# Shaping a minibinder against a PRC-barrel protein

The target is a PRC-barrel domain-containing protein from the bacterial family Streptomycetaceae. The site of interest combines a patch of strands, rich in leucine, valine and glycine, with loops that carry polar, charged and aromatic side chains.

Target sequence: MMLFTQAQGLPVITADEAEPLGRVESLTIDAHTRSIACLRLSQAPKHAAAIAWDAVEAVGPDAVIVRSRTATDPGQNTFPTHHEALGRRVLTEDGTSHGTVKDIAFDNTTGQLRTLYTALGDIRGDRLLGLGSYAVVVRADPSLTKSPQP

The starting design is a helical minibinder of 91 residues: PSYEELHEAMEEFMREYRERRKAAGEEVSEEEENGETFSEDEEFREAFEEFIRRQAEEGFSEITIVLLFAALGYISEKVADEALAYIRRQQ

Predicted starting complex, target first:
Amino acid sequence: MMLFTQAQGLPVITADEAEPLGRVESLTIDAHTRSIACLRLSQAPKHAAAIAWDAVEAVGPDAVIVRSRTATDPGQNTFPTHHEALGRRVLTEDGTSHGTVKDIAFDNTTGQLRTLYTALGDIRGDRLLGLGSYAVVVRADPSLTKSPQP
Amino acid sequence: PSYEELHEAMEEFMREYRERRKAAGEEVSEEEENGETFSEDEEFREAFEEFIRRQAEEGFSEITIVLLFAALGYISEKVADEALAYIRRQQ
Repeated sequence: MMLFTQAQGLPVITADEAEPLGRVESLTIDAHTRSIACLRLSQAPKHAAAIAWDAVEAVGPDAVIVRSRTATDPGQNTFPTHHEALGRRVLTEDGTSHGTVKDIAFDNTTGQLRTLYTALGDIRGDRLLGLGSYAVVVRADPSLTKSPQP
Repeated sequence: PSYEELHEAMEEFMREYRERRKAAGEEVSEEEENGETFSEDEEFREAFEEFIRRQAEEGFSEITIVLLFAALGYISEKVADEALAYIRRQQ
């Protein structure tokens, strides 16, 4: 398990040539699969500044390993550069505020989101419904939607 | 109601709208074709209101539908705010 803030700043290196491609600037999310969609890079040319999760071989404490330099090819699923989750306002599905995203835990093997951290409480990653410049939208906690019993 | 089914319906709605505009010979910007911005014309608004009504009949809150469209990037913040204001006026 790893945090978005732990992944930020990691060098991105190719497995085939040990070639540095840049450093992780941010991670984007696919709200449909509730997983990491791509990594945005700093210290890289703008047209080669994104890596799809499918091209990632490993995410470790010291580096991100990708298969080869072709990992930075544009690919089919380029995400907008302004759709970052950290700092984004969080709304429940009824429009109620749940603070802002402070950090996100993910499975560094699968890319699956585990936990969204906010000052108003932790939100399991499986509650994610949508993410974009407008907000992060989450469903009600299923355990909280059960009828309370006296 | 299944949020997975809602997401699929939302994707189909956007695809159908974009295809209708292209078939009618209207310009579709590269950003709109990629789903990064959306038209604010009256045709879109009418179709979107009908989509919301249909999904509300399946049990989804109209507010939730609008928030998901906005959060998934299918509509702008301006369109989302206008839609929410319209829903409140209809209550």

All structures and binding effects described here come from computation, and none has been measured.

In the starting model, the binder's fourth helix lies against the target's strand residues Leu129, Gly130, Leu131 and Val137. Its first helix reaches target His32, Glu93 and Leu129, while its fourth and fifth helices both meet target Tyr134. Each design makes replacements in the running best, which at first is the starting design.

## The fourth helix and its neighbors

The first design is L67F+L72I. Binder Leu67 rests against target Tyr134, and binder Leu72 against target His32 and Gly130. The pair is predicted to weaken binding. The variant cannot be placed reliably on the target, so its contacts are unknown. Both new side chains are hydrophobic, which suggests that greasiness alone is not enough.

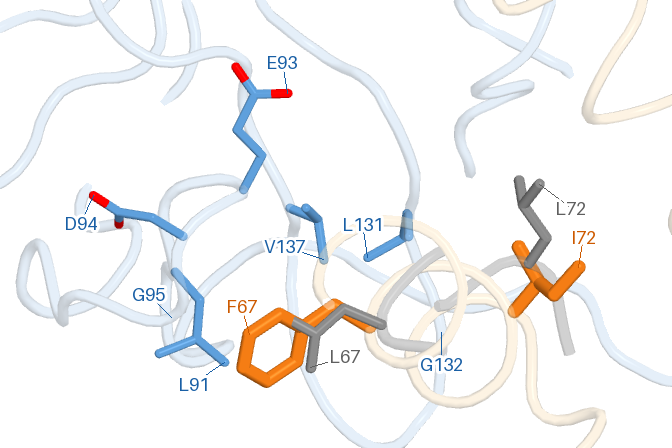
L67F+L72I near target Leu91, Glu93, Leu131 and Val137, with old side chains in gray, new ones in orange and target residues in blue. In every panel, a dashed line is a polar contact in that particular model; the discussion ignores those that don't recur across predictions.

E36L+E77W changes binder Glu36, a loop residue with no lasting target contact, and Glu77, which leans on target Tyr134 from the fifth helix. In this variant, the modelled interaction is weakened. No trustworthy pose emerges. Tryptophan can stack with tyrosine in principle, but nothing here shows it doing so.

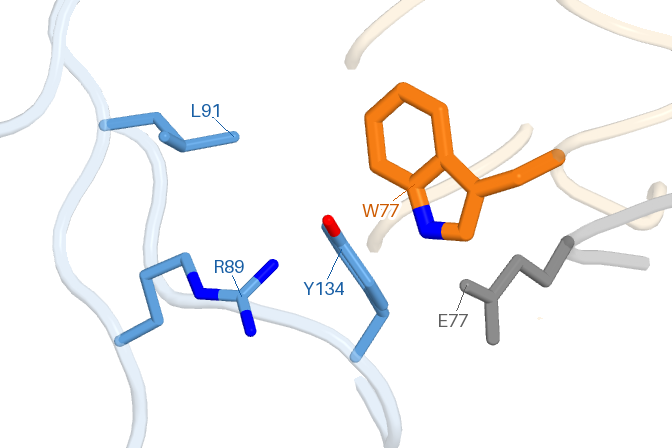
E77W beside target Arg89, Leu91 and Tyr134.

L67M+L72M puts flexible methionines in place of the binder leucines that touch target Tyr134, His32 and Gly130. Carrying these, the binder is expected to bind worse than the running best. Its position on the target is uncertain, leaving no contacts to explain the decline.

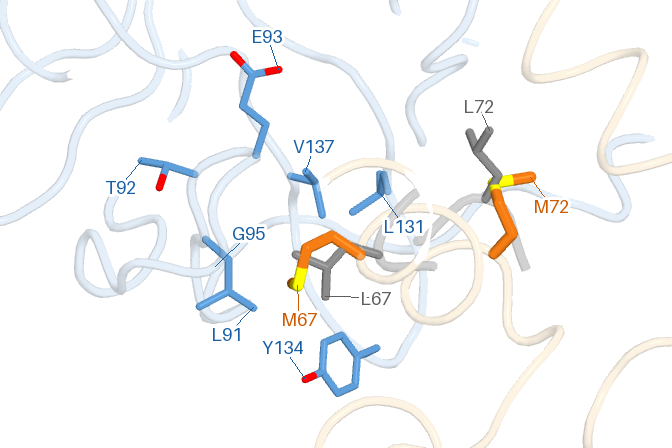
L67M+L72M with target Leu91, Glu93, Leu131, Tyr134 and Val137.

In E11R+L68D, the outgoing binder residues are Glu11, which grazes target His32, and Leu68, which sits on target Leu129 and Val137. The computed complex is less favorable than the running best, and its geometry is unresolved. A plausible cost is pressing a charged aspartate against hydrocarbon, though the arginine may contribute.

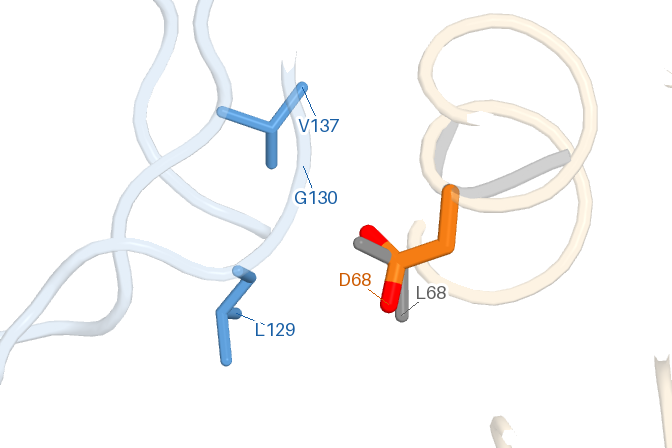
L68D laid onto the earlier design's pose, by target Leu129, Gly130 and Val137.

L67T+L68I alters adjacent binder leucines, the first touching target Tyr134 and the second target Leu129 and Val137. Together they weaken predicted binding, and the model settles on no clear arrangement. Threonine and isoleucine both branch close to the backbone, which may suit this helix less well than leucine does.

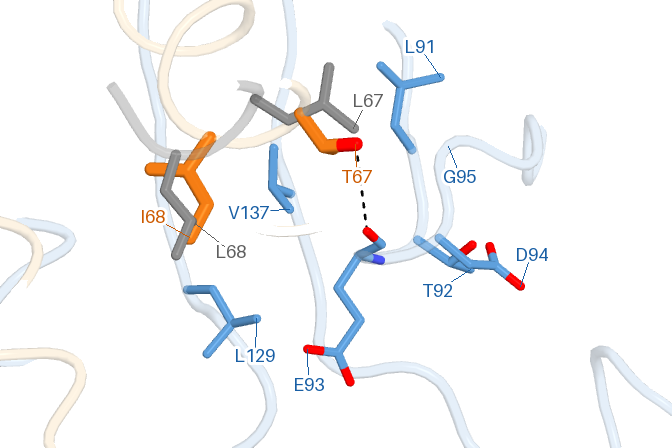
L67T+L68I facing target Leu91, Glu93, Leu129 and Val137.

E36D+A71E pairs the uninvolved loop position with binder Ala71. This alanine nestles against target Gly130, Leu131 and Val137, and its backbone hydrogen-bonds to the backbone of target Leu131 and Gly132. The predicted interaction is weakened, with no dependable pose. Such a close approach probably leaves little room for a long, charged side chain.

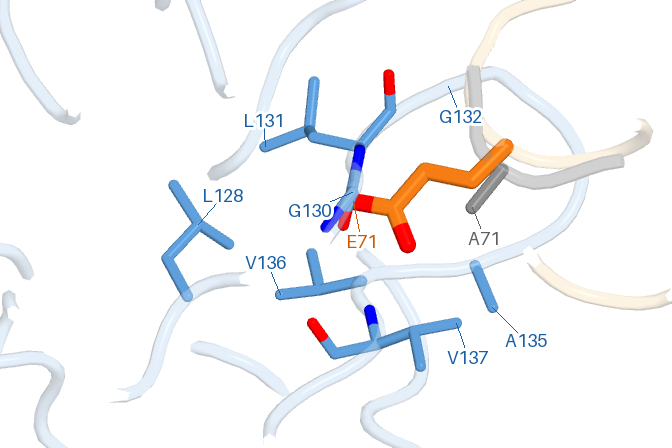
A71E laid onto the earlier design's pose, near target Gly130, Leu131, Gly132 and Val137.

## Around target His32 and Ser133

H7F+E77D involves two helices. Binder His7 touches target His32 and hydrogen-bonds to the backbone of target Leu129, while binder Glu77 lies against target Tyr134. With this pair, the binder is predicted to bind better, and the design becomes the running best. Phe7 loses the hydrogen bond and only brushes Leu129. Asp77 keeps the Tyr134 contact and adds a hydrogen bond to target Ser133. The shorter acid may position its carboxylate better, but the two replacements' effects cannot be separated.

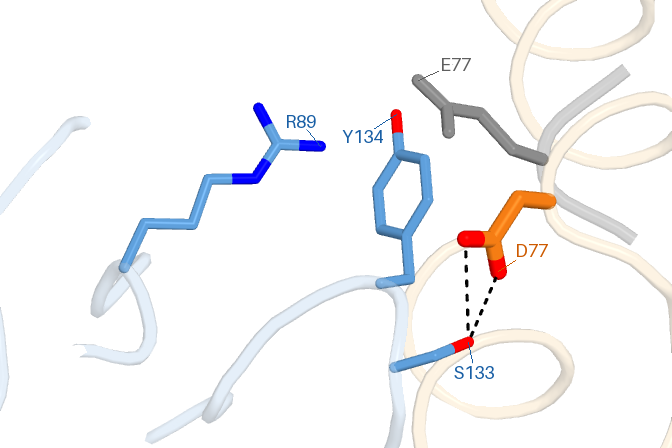
E77D alongside target Arg89, Ser133 and Tyr134.

On that background comes T37V+L72E. Binder Thr37 lies in a loop without a persistent target contact, and binder Leu72 now touches just target His32. In the modelled complex, this variant binds far more favorably than the running best and takes its place. Val37 remains out of contact, whereas Glu72 hydrogen-bonds to His32. A carboxylate is a natural partner for histidine's polar ring and is the likelier source of the gain, although valine could act indirectly. H7F+E77D and T37V+L72E are all carried forward.

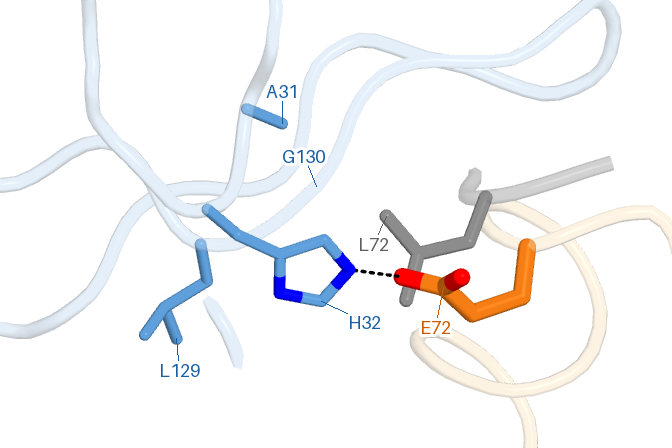
L72E with target Ala31, His32, Leu129 and Gly130.

## Beside the target's acidic loop

I63V+L68E changes binder Ile63, which in the running best rests on target Asp94, and binder Leu68, still on target Leu129 and Val137. The combination greatly weakens predicted binding, and no reliable pose is found. As with aspartate at position 68, the likely trouble is an acid facing a hydrophobic patch, though trimming Ile63 may matter too.

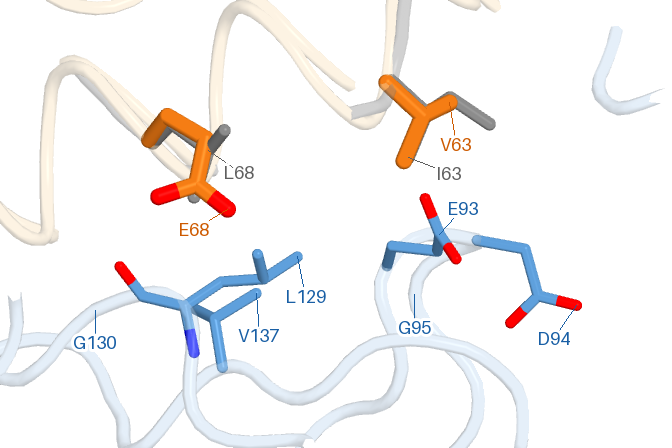
I63V+L68E laid onto the earlier design's pose, near target Glu93, Asp94, Leu129 and Val137.

I63N+D77S replaces the same isoleucine by target Asp94, along with the binder aspartate that engages target Ser133 and Tyr134. Here the computed interaction is much weaker. Asn63 only skims target Glu93 and Asp94, and Ser77 touches Tyr134 without bonding to Ser133. Binder Leu84 also loses a contact it had with Tyr134. These losses appear to outweigh a new hydrogen bond from binder Thr64 to Glu93.

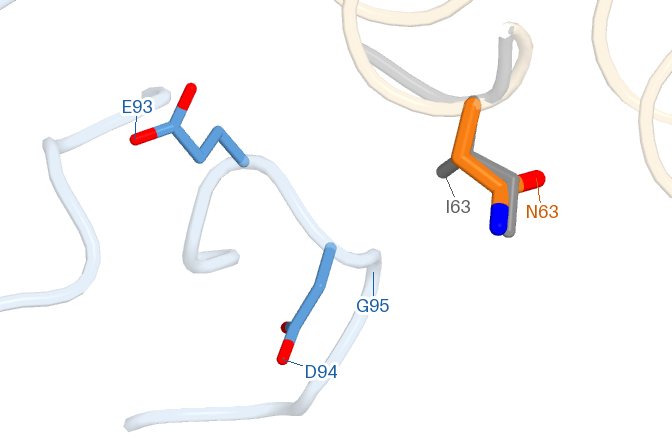
I63N next to target Glu93, Asp94 and Gly95.

## The fifth helix and target Tyr134

S61T+D81P changes binder Ser61, a loop residue with no regular target partner, and binder Asp81, which lies against target Tyr134 and hydrogen-bonds to it. Carrying both, the binder is expected to bind far worse than the running best. Its placement is unclear. Proline cannot supply aspartate's side-chain hydrogen bond and may also distort the fifth helix.

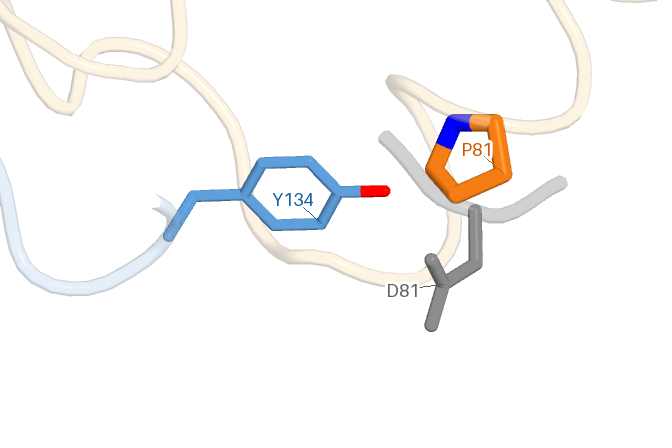
D81P laid onto the earlier design's pose, beside target Tyr134.

In F60L+A80V, binder Phe60 is another loop residue without steady contact, while binder Ala80 touches target Tyr134. The modelled variant binds less favorably than the running best. Val80 still meets the tyrosine, but binder Ala70 no longer does, and binder Leu67 picks up target Leu91. The extra bulk at position 80 may disturb the fit around the ring.

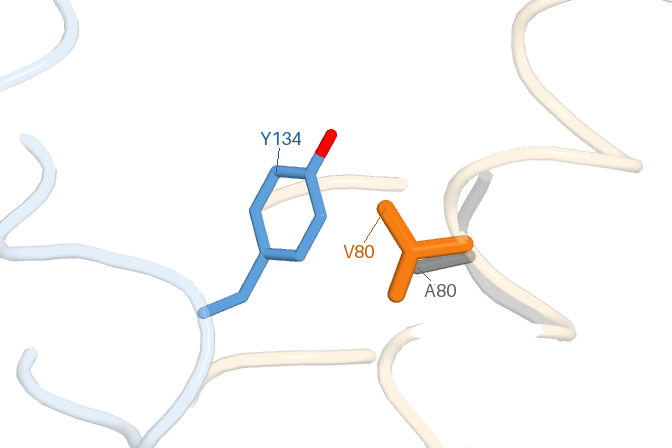
A80V against target Tyr134.

S61E+D77Y combines the noncontacting binder Ser61 with Asp77, the partner of target Ser133 and Tyr134. The replacements sharply weaken predicted binding. Glu61 makes no lasting contact, while Tyr77 touches both target residues and hydrogen-bonds to the serine's backbone and side chain. However, binder Leu67 and Leu84 both lose Tyr134. A large residue may be making its own contacts at its neighbors' expense.

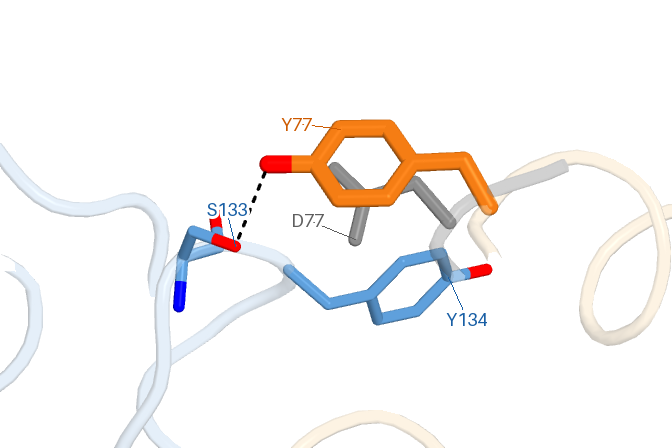
D77Y with target Ser133 and Tyr134.

A70G+D77E removes the binder methyl group at position 70, which touches target Tyr134, and lengthens the acid bonded to target Ser133. In this variant, the predicted interaction is greatly weakened. Glu77 forms a salt bridge with target Arg89 and stays on Tyr134, but the Ser133 bond disappears. Gly70 scarcely reaches the tyrosine, and binder Leu84 loses it. The salt bridge apparently cannot offset these losses, and glycine may also loosen the helix.

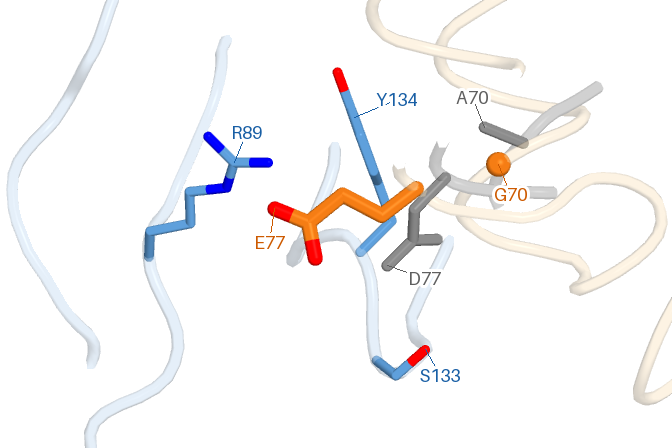
A70G+D77E near target Arg89, Ser133 and Tyr134.

## Across the first, fourth and fifth helices

F7L+E42P changes binder Phe7, which rests on target His32 in the running best, and binder Glu42, a third-helix residue with no consistent target contact. With these, the binder is predicted to bind worse. Leu7 only grazes target Leu129, Pro42 stays out of contact, and binder Asp77 loses its bond to target Ser133. Either the missing ring or a proline-strained helix could be responsible.

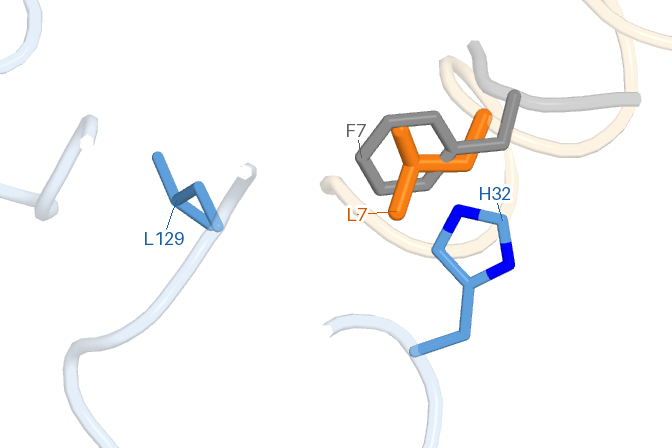
F7L near target His32 and Leu129.

In T64H+D77V, binder Thr64 starts out touching target Glu93 and hydrogen-bonding to its backbone, while binder Asp77 engages target Ser133 and Tyr134. The computed complex is far less favorable than the running best and has no well-defined pose. Valine's side chain cannot hydrogen-bond, and histidine may be too large to take over threonine's role.

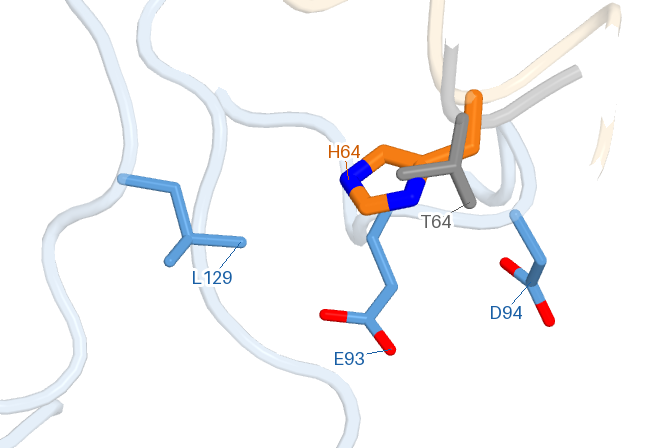
T64H beside target Glu93, Asp94 and Leu129.

L68W+A80L enlarges binder Leu68, on target Leu129 and Val137, and binder Ala80, on target Tyr134. This is predicted to weaken binding severely. The binder cannot be positioned with confidence, so crowding at either spot is a reasonable but unconfirmed explanation.

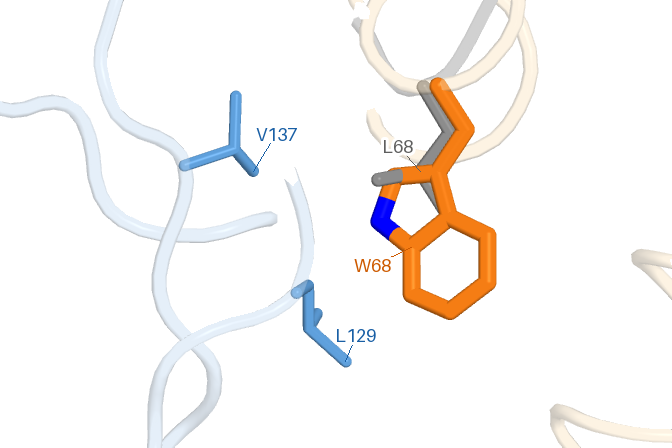
L68W laid onto the earlier design's pose, by target Leu129 and Val137.

F7R+A71L replaces binder Phe7, on target His32, and binder Ala71, on target Gly130 and Leu131. The modelled interaction is weakened. Arg7 hydrogen-bonds to the backbone of target Leu129, and Leu71 adds target Val137 to alanine's contacts. Binder Tyr3 and Asp77 also gain packing against target Arg139 and Ser133, respectively. But binder Leu68 leaves Leu129 and Val137, and binder Glu72 loses its bond to His32. The larger residue at position 71 may shift the fourth helix out of its seat.

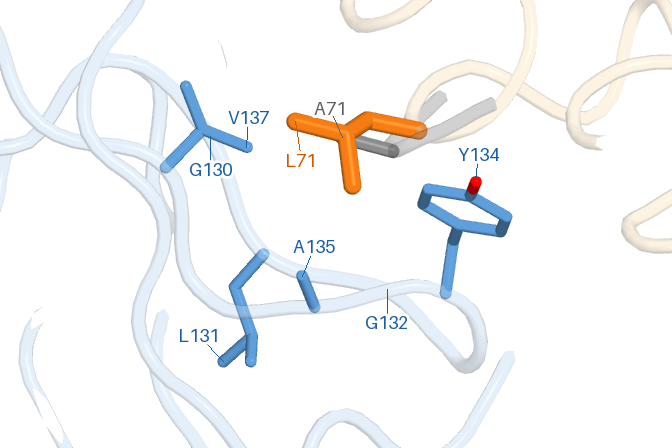
A71L among target Gly130, Leu131, Gly132, Tyr134 and Val137.

## The interface as a whole

The best design overall carries H7F+T37V+L72E+E77D. It is predicted to bind far better than the starting design, and its interface is modelled with confidence.

Final sequence: PSYEELFEAMEEFMREYRERRKAAGEEVSEEEENGEVFSEDEEFREAFEEFIRRQAEEGFSEITIVLLFAAEGYISDKVADEALAYIRRQQ

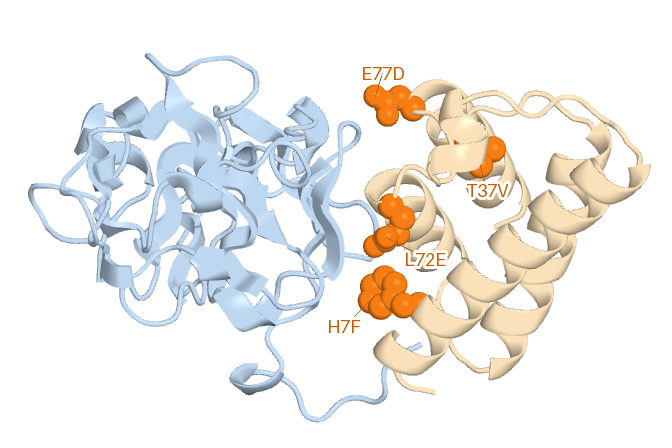
The final complex, with the target in pale blue, the binder in pale orange and side chains that differ from the start as orange spheres.

Because replacements came in pairs, preferences at single positions are inferences. At the center, the predictions favor a closely fitted hydrophobic face on the fourth helix: Leu68 on target Leu129 and Val137, a small Ala71 over target Gly130 and Leu131, and Leu67 against target Glu93, Tyr134 and Val137. They also favor surrounding target Tyr134 with binder Ala70, Asp77, Ala80, Asp81 and Leu84.

At the rim, the favored design supplies hydrogen-bond partners: Glu72 for target His32, Asp77 for target Ser133, Asp81 for target Tyr134, and Tyr3 and Thr64 for target Glu93. Binder Phe7 and Ile63 add packing against target His32 and Asp94, respectively.

The predictions argue against acids at binder positions 68 and 71, extra bulk at 68, 71 and 80, and proline or glycine within the helices. They favor a short acid at 77 and disfavor new contacts that come at the cost of existing packing on the target's strands or around its Tyr134.